# Nanobody variants against a DUF1330 domain-containing protein

The starting design was a 124-residue nanobody (VHH) that sat against a mostly helical face of a DUF1330 domain-containing protein from Pseudomonadota. All structures and binding outcomes here were computed for each variant, and none was measured.

Target sequence: MSAGYVIAQLKVTNPENYKEYVAKVSEVVKKFGGEYLVRNGEYQVVEGEDNFPRLVIIKFPTYEKALEWYHSDEYKPVKDIRLQNSEGNNIIVKGI

Starting nanobody: EVQLLESGGGEVQPGGSLRLSCAASGFTLSNYEMSWYRQAPGKQREWVSSILTNGNTGYAESVKGRFTISRDNAKNTLYLQMSSLRAEDTAVYYCARSGRDSRTGRYKPGHDVWGQGTLVTVKP

Residues are numbered sequentially along each chain, not by an antibody scheme.

The binder's framework supplied much of the interface. Its Trp47 lay against target Leu67, Glu68 and His71, while its Arg45 and Lys64 formed salt bridges to target Asp73 and Glu64, respectively. Binder Glu33 hydrogen-bonded to target His71, and binder Tyr37 to that residue's backbone. From CDR3, Arg106, Tyr107, Pro109 and Asp112 met the target between Lys76 and Glu87. Each step was compared with the baseline, the best design up to that point.

## Step 1: R106H

Arg106 in CDR3, salt-bridged to target Glu87, became histidine. For predicted binding to the target, R106H was inconsequential, and the baseline stayed. His106 found no steady partner, while binder Ser50 settled against target His71. The salt bridge apparently contributed little.

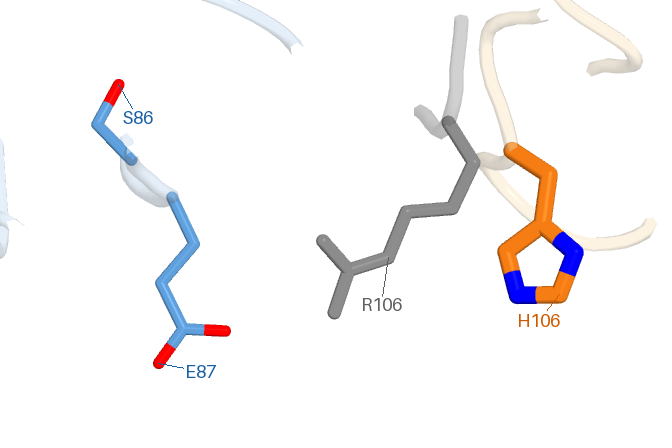
R106H near target Ser86 and Glu87, with the old side chain gray, the new one orange and target residues blue. These views use one predicted model apiece and draw its polar contacts as dashes; the discussion ignores those that don't recur across predictions.

## Step 2: E33Y

Tyrosine replaced Glu33, the CDR1 residue hydrogen-bonded to target His71. In mutant E33Y, predicted binding diminished sharply, and the change was dropped. The binder could not be placed reliably, perhaps because a bulky ring fitted poorly where the carboxylate had bonded.

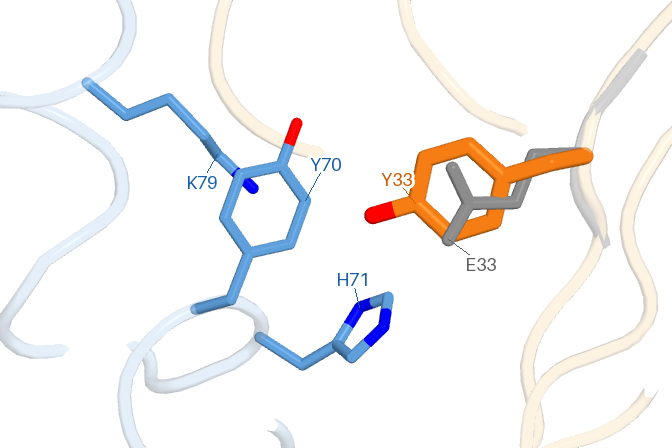
E33Y laid onto the earlier design's pose, with target Tyr70, His71 and Lys79.

## Step 3: N56Q and S102G

Asn56 in CDR2 became glutamine and Ser102 in CDR3 became glycine; neither had steadily touched the target. The N56Q/S102G form was predicted to perform better than the baseline, and both changes were carried forward. The new residues made no steady contact either, so the contacts did not explain the gain, and neither change could be credited alone.

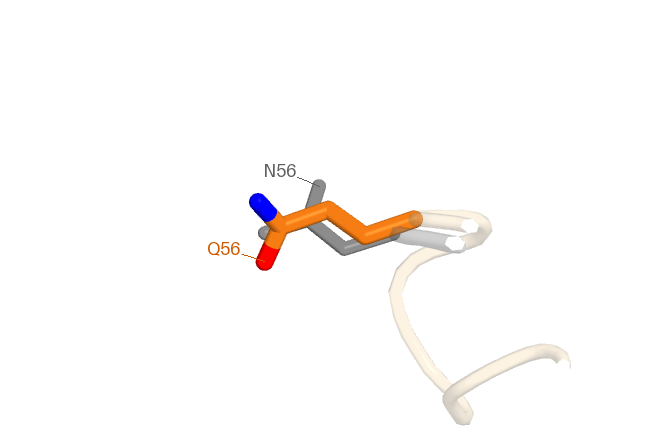
N56Q, with no target residue close enough to draw.

## Step 4: S50E and Y59R

In CDR2, Ser50, by now hydrogen-bonded to target His71, became glutamate, and Tyr59, which grazed target Glu64 and Leu67, became arginine. With both in place, the modelled binder appeared to underperform the baseline, and neither was kept. Arg59 stayed peripheral. Glu50 bonded to and pressed against His71, but binder Glu33 lost its own bond there. The two carboxylates may have competed, though Y59R could also have been responsible.

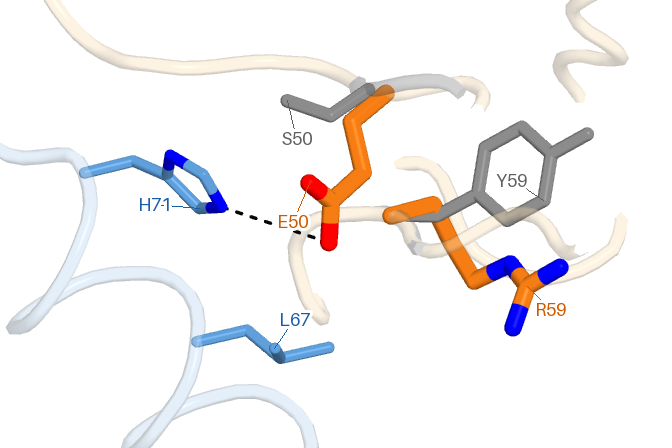
S50E and Y59R, with target Leu67 and His71.

## Step 5: G58V

Gly58 in CDR2, only lightly in contact with target Leu67, became valine. Bearing G58V, the binder was predicted to bind far less strongly, so glycine stayed. No dependable binding arrangement emerged. A branched side chain may have crowded the interface or strained a backbone suited to glycine.

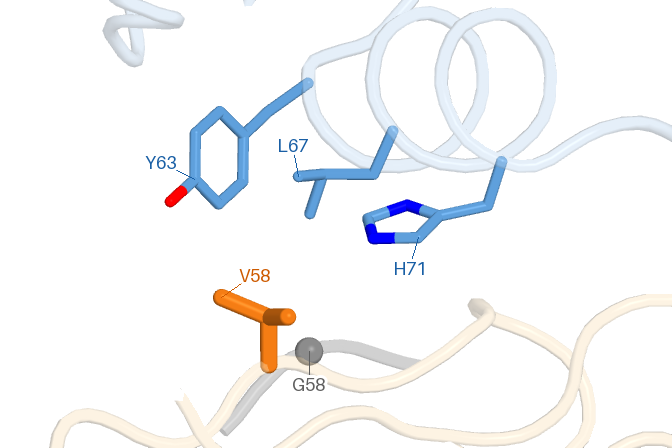
G58V, with target Tyr63, Leu67 and His71.

## Step 6: K108N

Lys108 in CDR3, which had no stable target contact, became asparagine. With K108N, computed binding came out stronger, and this variant became the baseline. Asn108 also lacked a partner, but neighbouring Tyr107 now rested on target Gln84, and binder Asp112 lay near the like-charged target Asp80. The benefit was probably indirect, through how the loop sat.

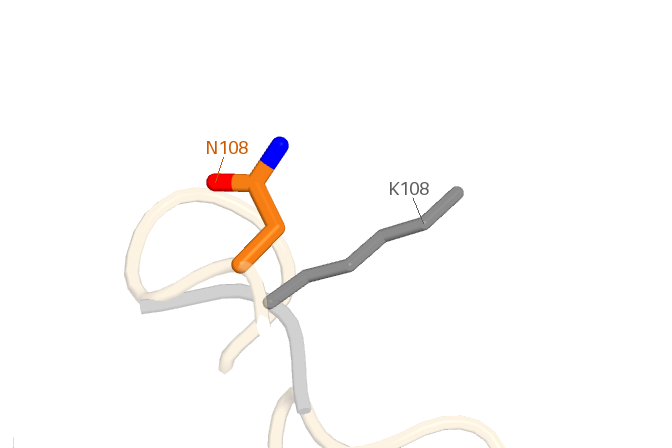
K108N, with no target residue near enough to show.

## Step 7: G58L and Y107F

Binder Gly58, beside target Leu67, became leucine. Binder Tyr107, which hydrogen-bonded to target Lys76 and Asp80 and lay against Asp80, Leu83 and Gln84, became phenylalanine. For predicted binding, the pair was very harmful and was discarded. The complex was too uncertain to read contacts from; added bulk, the missing hydroxyl or both could have been the cause.

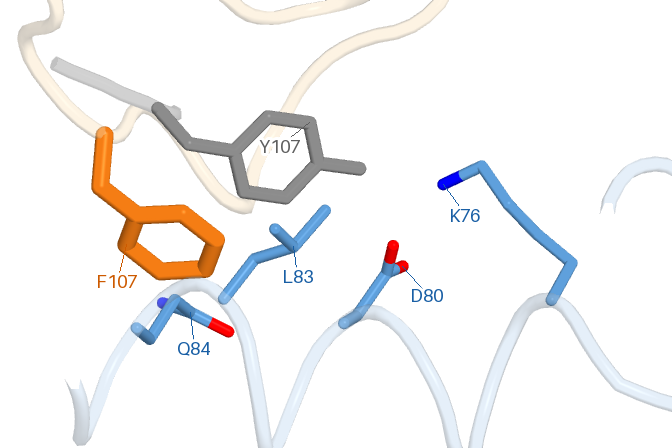
Y107F laid onto the earlier design's pose, with target Lys76, Asp80, Leu83 and Gln84.

## Step 8: G58N and R100K

Binder Gly58, next to target Leu67, became asparagine, and Arg100 in CDR3, which brushed target Leu83, became lysine. In this mutant, predicted binding diminished greatly, and the baseline held. Asn58 packed against Leu67, but Lys100 had no steady contact, and binder Ser50 and Tyr107 lost their packing on target His71 and Gln84, respectively. Making room for Asn58 may have shifted the binder, although its effect was not isolated.

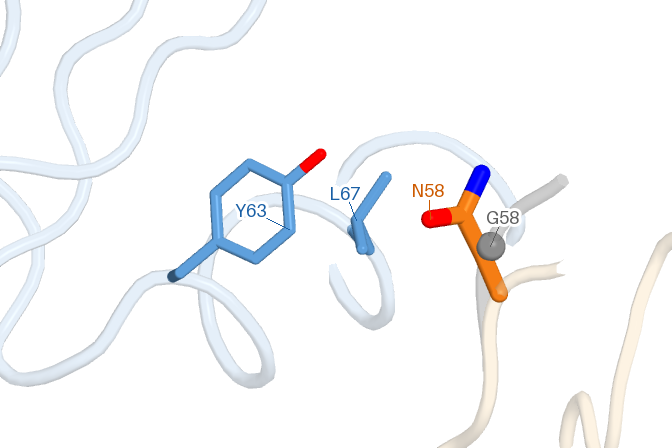
G58N, with target Tyr63 and Leu67.

## Step 9: S50R and D112G

Binder Ser50, bonded to and nestled against target His71, became arginine, while Asp112 in CDR3, salt-bridged to target Lys76, became glycine. This form was predicted to perform far worse than the baseline and was set aside. Its placement on the target was unresolved. Crowding at His71 and removal of the salt bridge were both plausible causes.

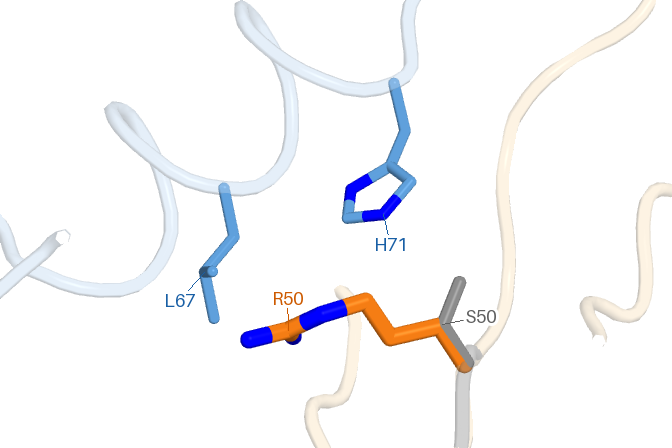
S50R laid onto the earlier design's pose, with target Leu67 and His71.

## Step 10: Y59R and Y107F

Binder Tyr59, at the fringe of target Glu64 and Leu67, became arginine, and binder Tyr107, bonded to target Lys76 and Asp80, became phenylalanine. With these in place, the binder appeared in the prediction to underperform the baseline, which was retained. Arg59 remained marginal. Phe107 still lay on target Asp80 and Leu83 but lacked the hydrogen bonds and the Gln84 contact. That suggested a role for the hydroxyl, though Y59R may have shared the cost.

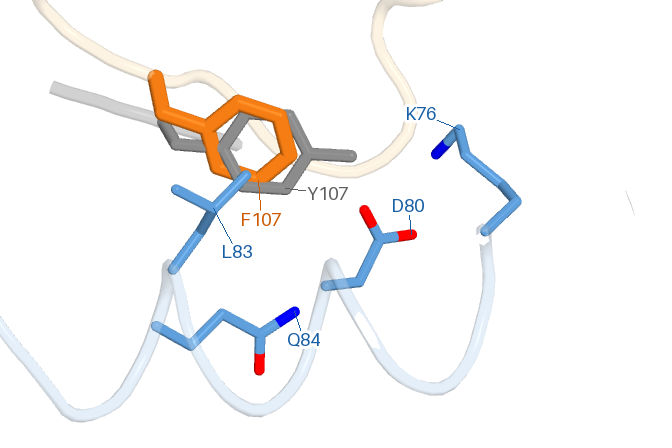
Y107F, with target Lys76, Asp80, Leu83 and Gln84.

## Step 11: S50Y

Binder Ser50, the small polar partner of target His71, became tyrosine. Bearing S50Y, the binder was expected to bind much less strongly, and serine stayed. No trustworthy complex was obtained. As with glutamate and arginine here, the side chain may have been too large for the space beside the histidine.

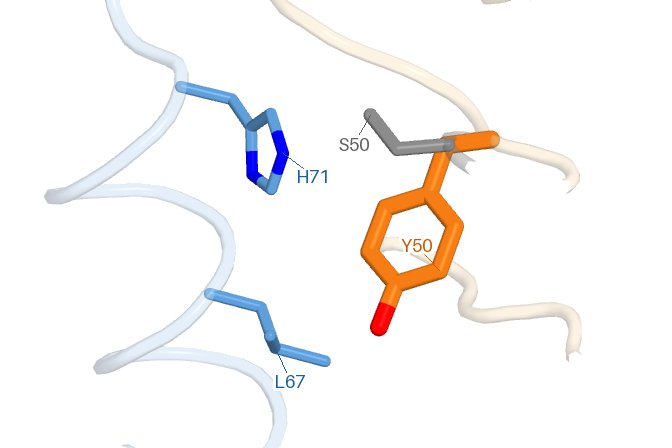
S50Y, with target Leu67 and His71.

## Step 12: R100I

Arg100 in CDR3, in glancing contact with target Leu83, became isoleucine. With R100I, predicted binding came out far stronger, and the change joined the baseline. Ile100 packed against Leu83. A compact hydrophobic side chain probably suited that leucine better than a long, flexible, charged one.

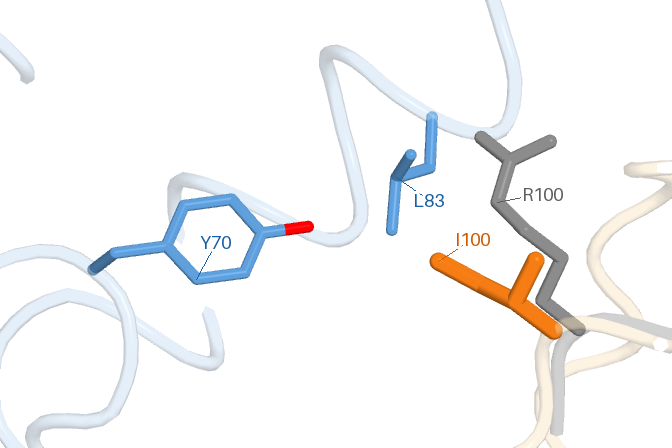
R100I, with target Tyr70 and Leu83.

## Step 13: E33L

Binder Glu33, still hydrogen-bonded to target His71, became leucine. For modelled binding, E33L was harmful and was not adopted. Leu33 leaned on His71 without bonding to it, and binder Ser50 lost its hydrogen bond there too. Nonpolar contact seemed a poor substitute for those polar interactions.

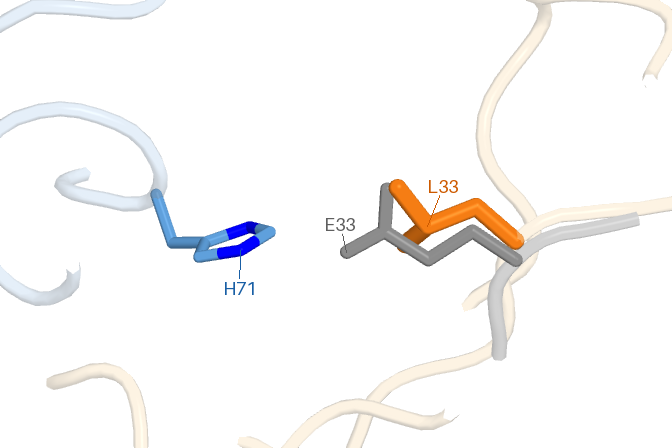
E33L, with target His71.

## Step 14: S35K and G58D

Ser35 in CDR1, which just reached target His71, became lysine, and binder Gly58, skimming target Leu67, became aspartate. In this mutant, computed binding fell steeply, and both changes were dropped. No reliable orientation was found. Either change could have forced bulk and charge into a tight space.

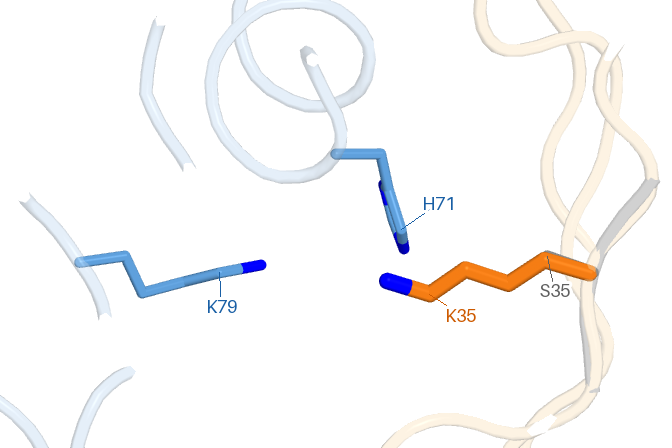
S35K laid onto the earlier design's pose, with target His71 and Lys79.

## Step 15: I100W

Binder Ile100, seated against target Leu83, became tryptophan. The I100W form was predicted to perform far worse than the baseline, so isoleucine stayed. Trp100 hardly met Leu83, and binder Tyr107 no longer packed against target Gln84. Shape apparently mattered here as well as hydrophobicity.

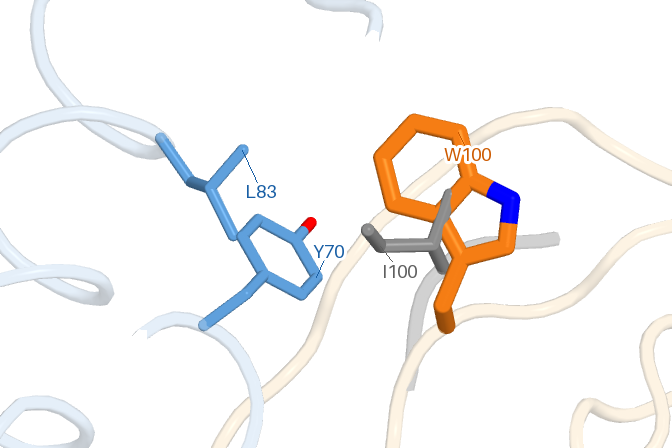
I100W, with target Tyr70 and Leu83.

## Step 16: G58V

Binder Gly58, still grazing target Leu67, again became valine, now on a baseline that included K108N and R100I. With G58V in place, the modelled binder appeared to underperform the baseline, and glycine was kept. Val58 packed against Leu67, and binder Glu61 lost a like-charge approach to target Glu68. These seemingly favorable shifts did not explain the decline, which may have reflected a backbone or spacing preference for glycine.

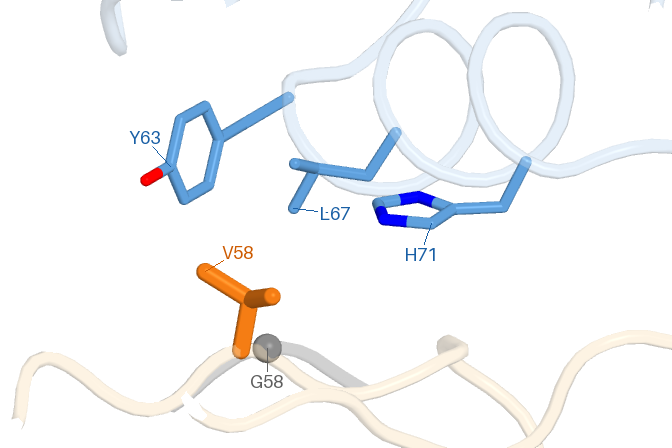
G58V, with target Tyr63, Leu67 and His71.

## The best design

The design from step 12 was the best overall, carrying N56Q, R100I, S102G and K108N. Its predicted binding was far better than that of the start, and its interface was modelled with confidence.

Final nanobody: EVQLLESGGGEVQPGGSLRLSCAASGFTLSNYEMSWYRQAPGKQREWVSSILTNGQTGYAESVKGRFTISRDNAKNTLYLQMSSLRAEDTAVYYCARSGIDGRTGRYNPGHDVWGQGTLVTVKP

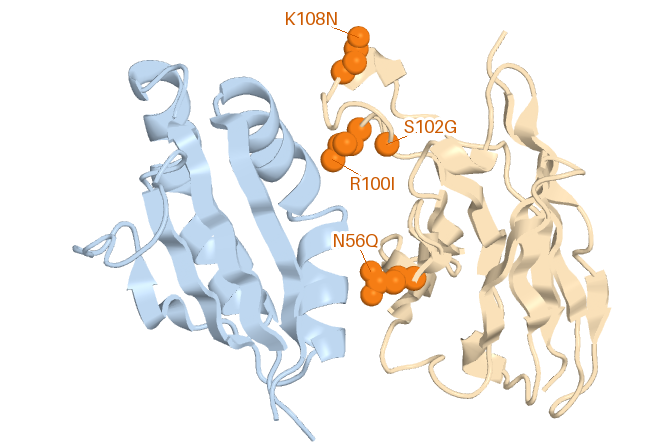
The whole final complex, with the target pale blue, the binder pale orange and side chains that differ from the start as orange spheres.

## What this target wants from a binder

The predictions favored polar partners around target His71: a hydrogen-bonding glutamate at binder position 33 and a small serine at 50, with glycine at 58 beside target Leu67. Framework Tyr37, Trp47, Arg45 and Lys64 supplied aromatic packing and salt bridges, although none was varied.

In CDR3, they favored a compact hydrophobic residue at 100 against target Leu83, and asparagine over lysine at 108. Binder Tyr107, bonded to target Lys76 and Asp80, and binder Asp112, paired with Lys76, looked worth keeping, though neither was changed alone.

The predictions argued against aromatic bulk at binder positions 33, 50 and 100, a nonpolar residue at 33, and replacing Gly58. At 58, only valine was tested by itself, but every variant with a side chain there ranked lower.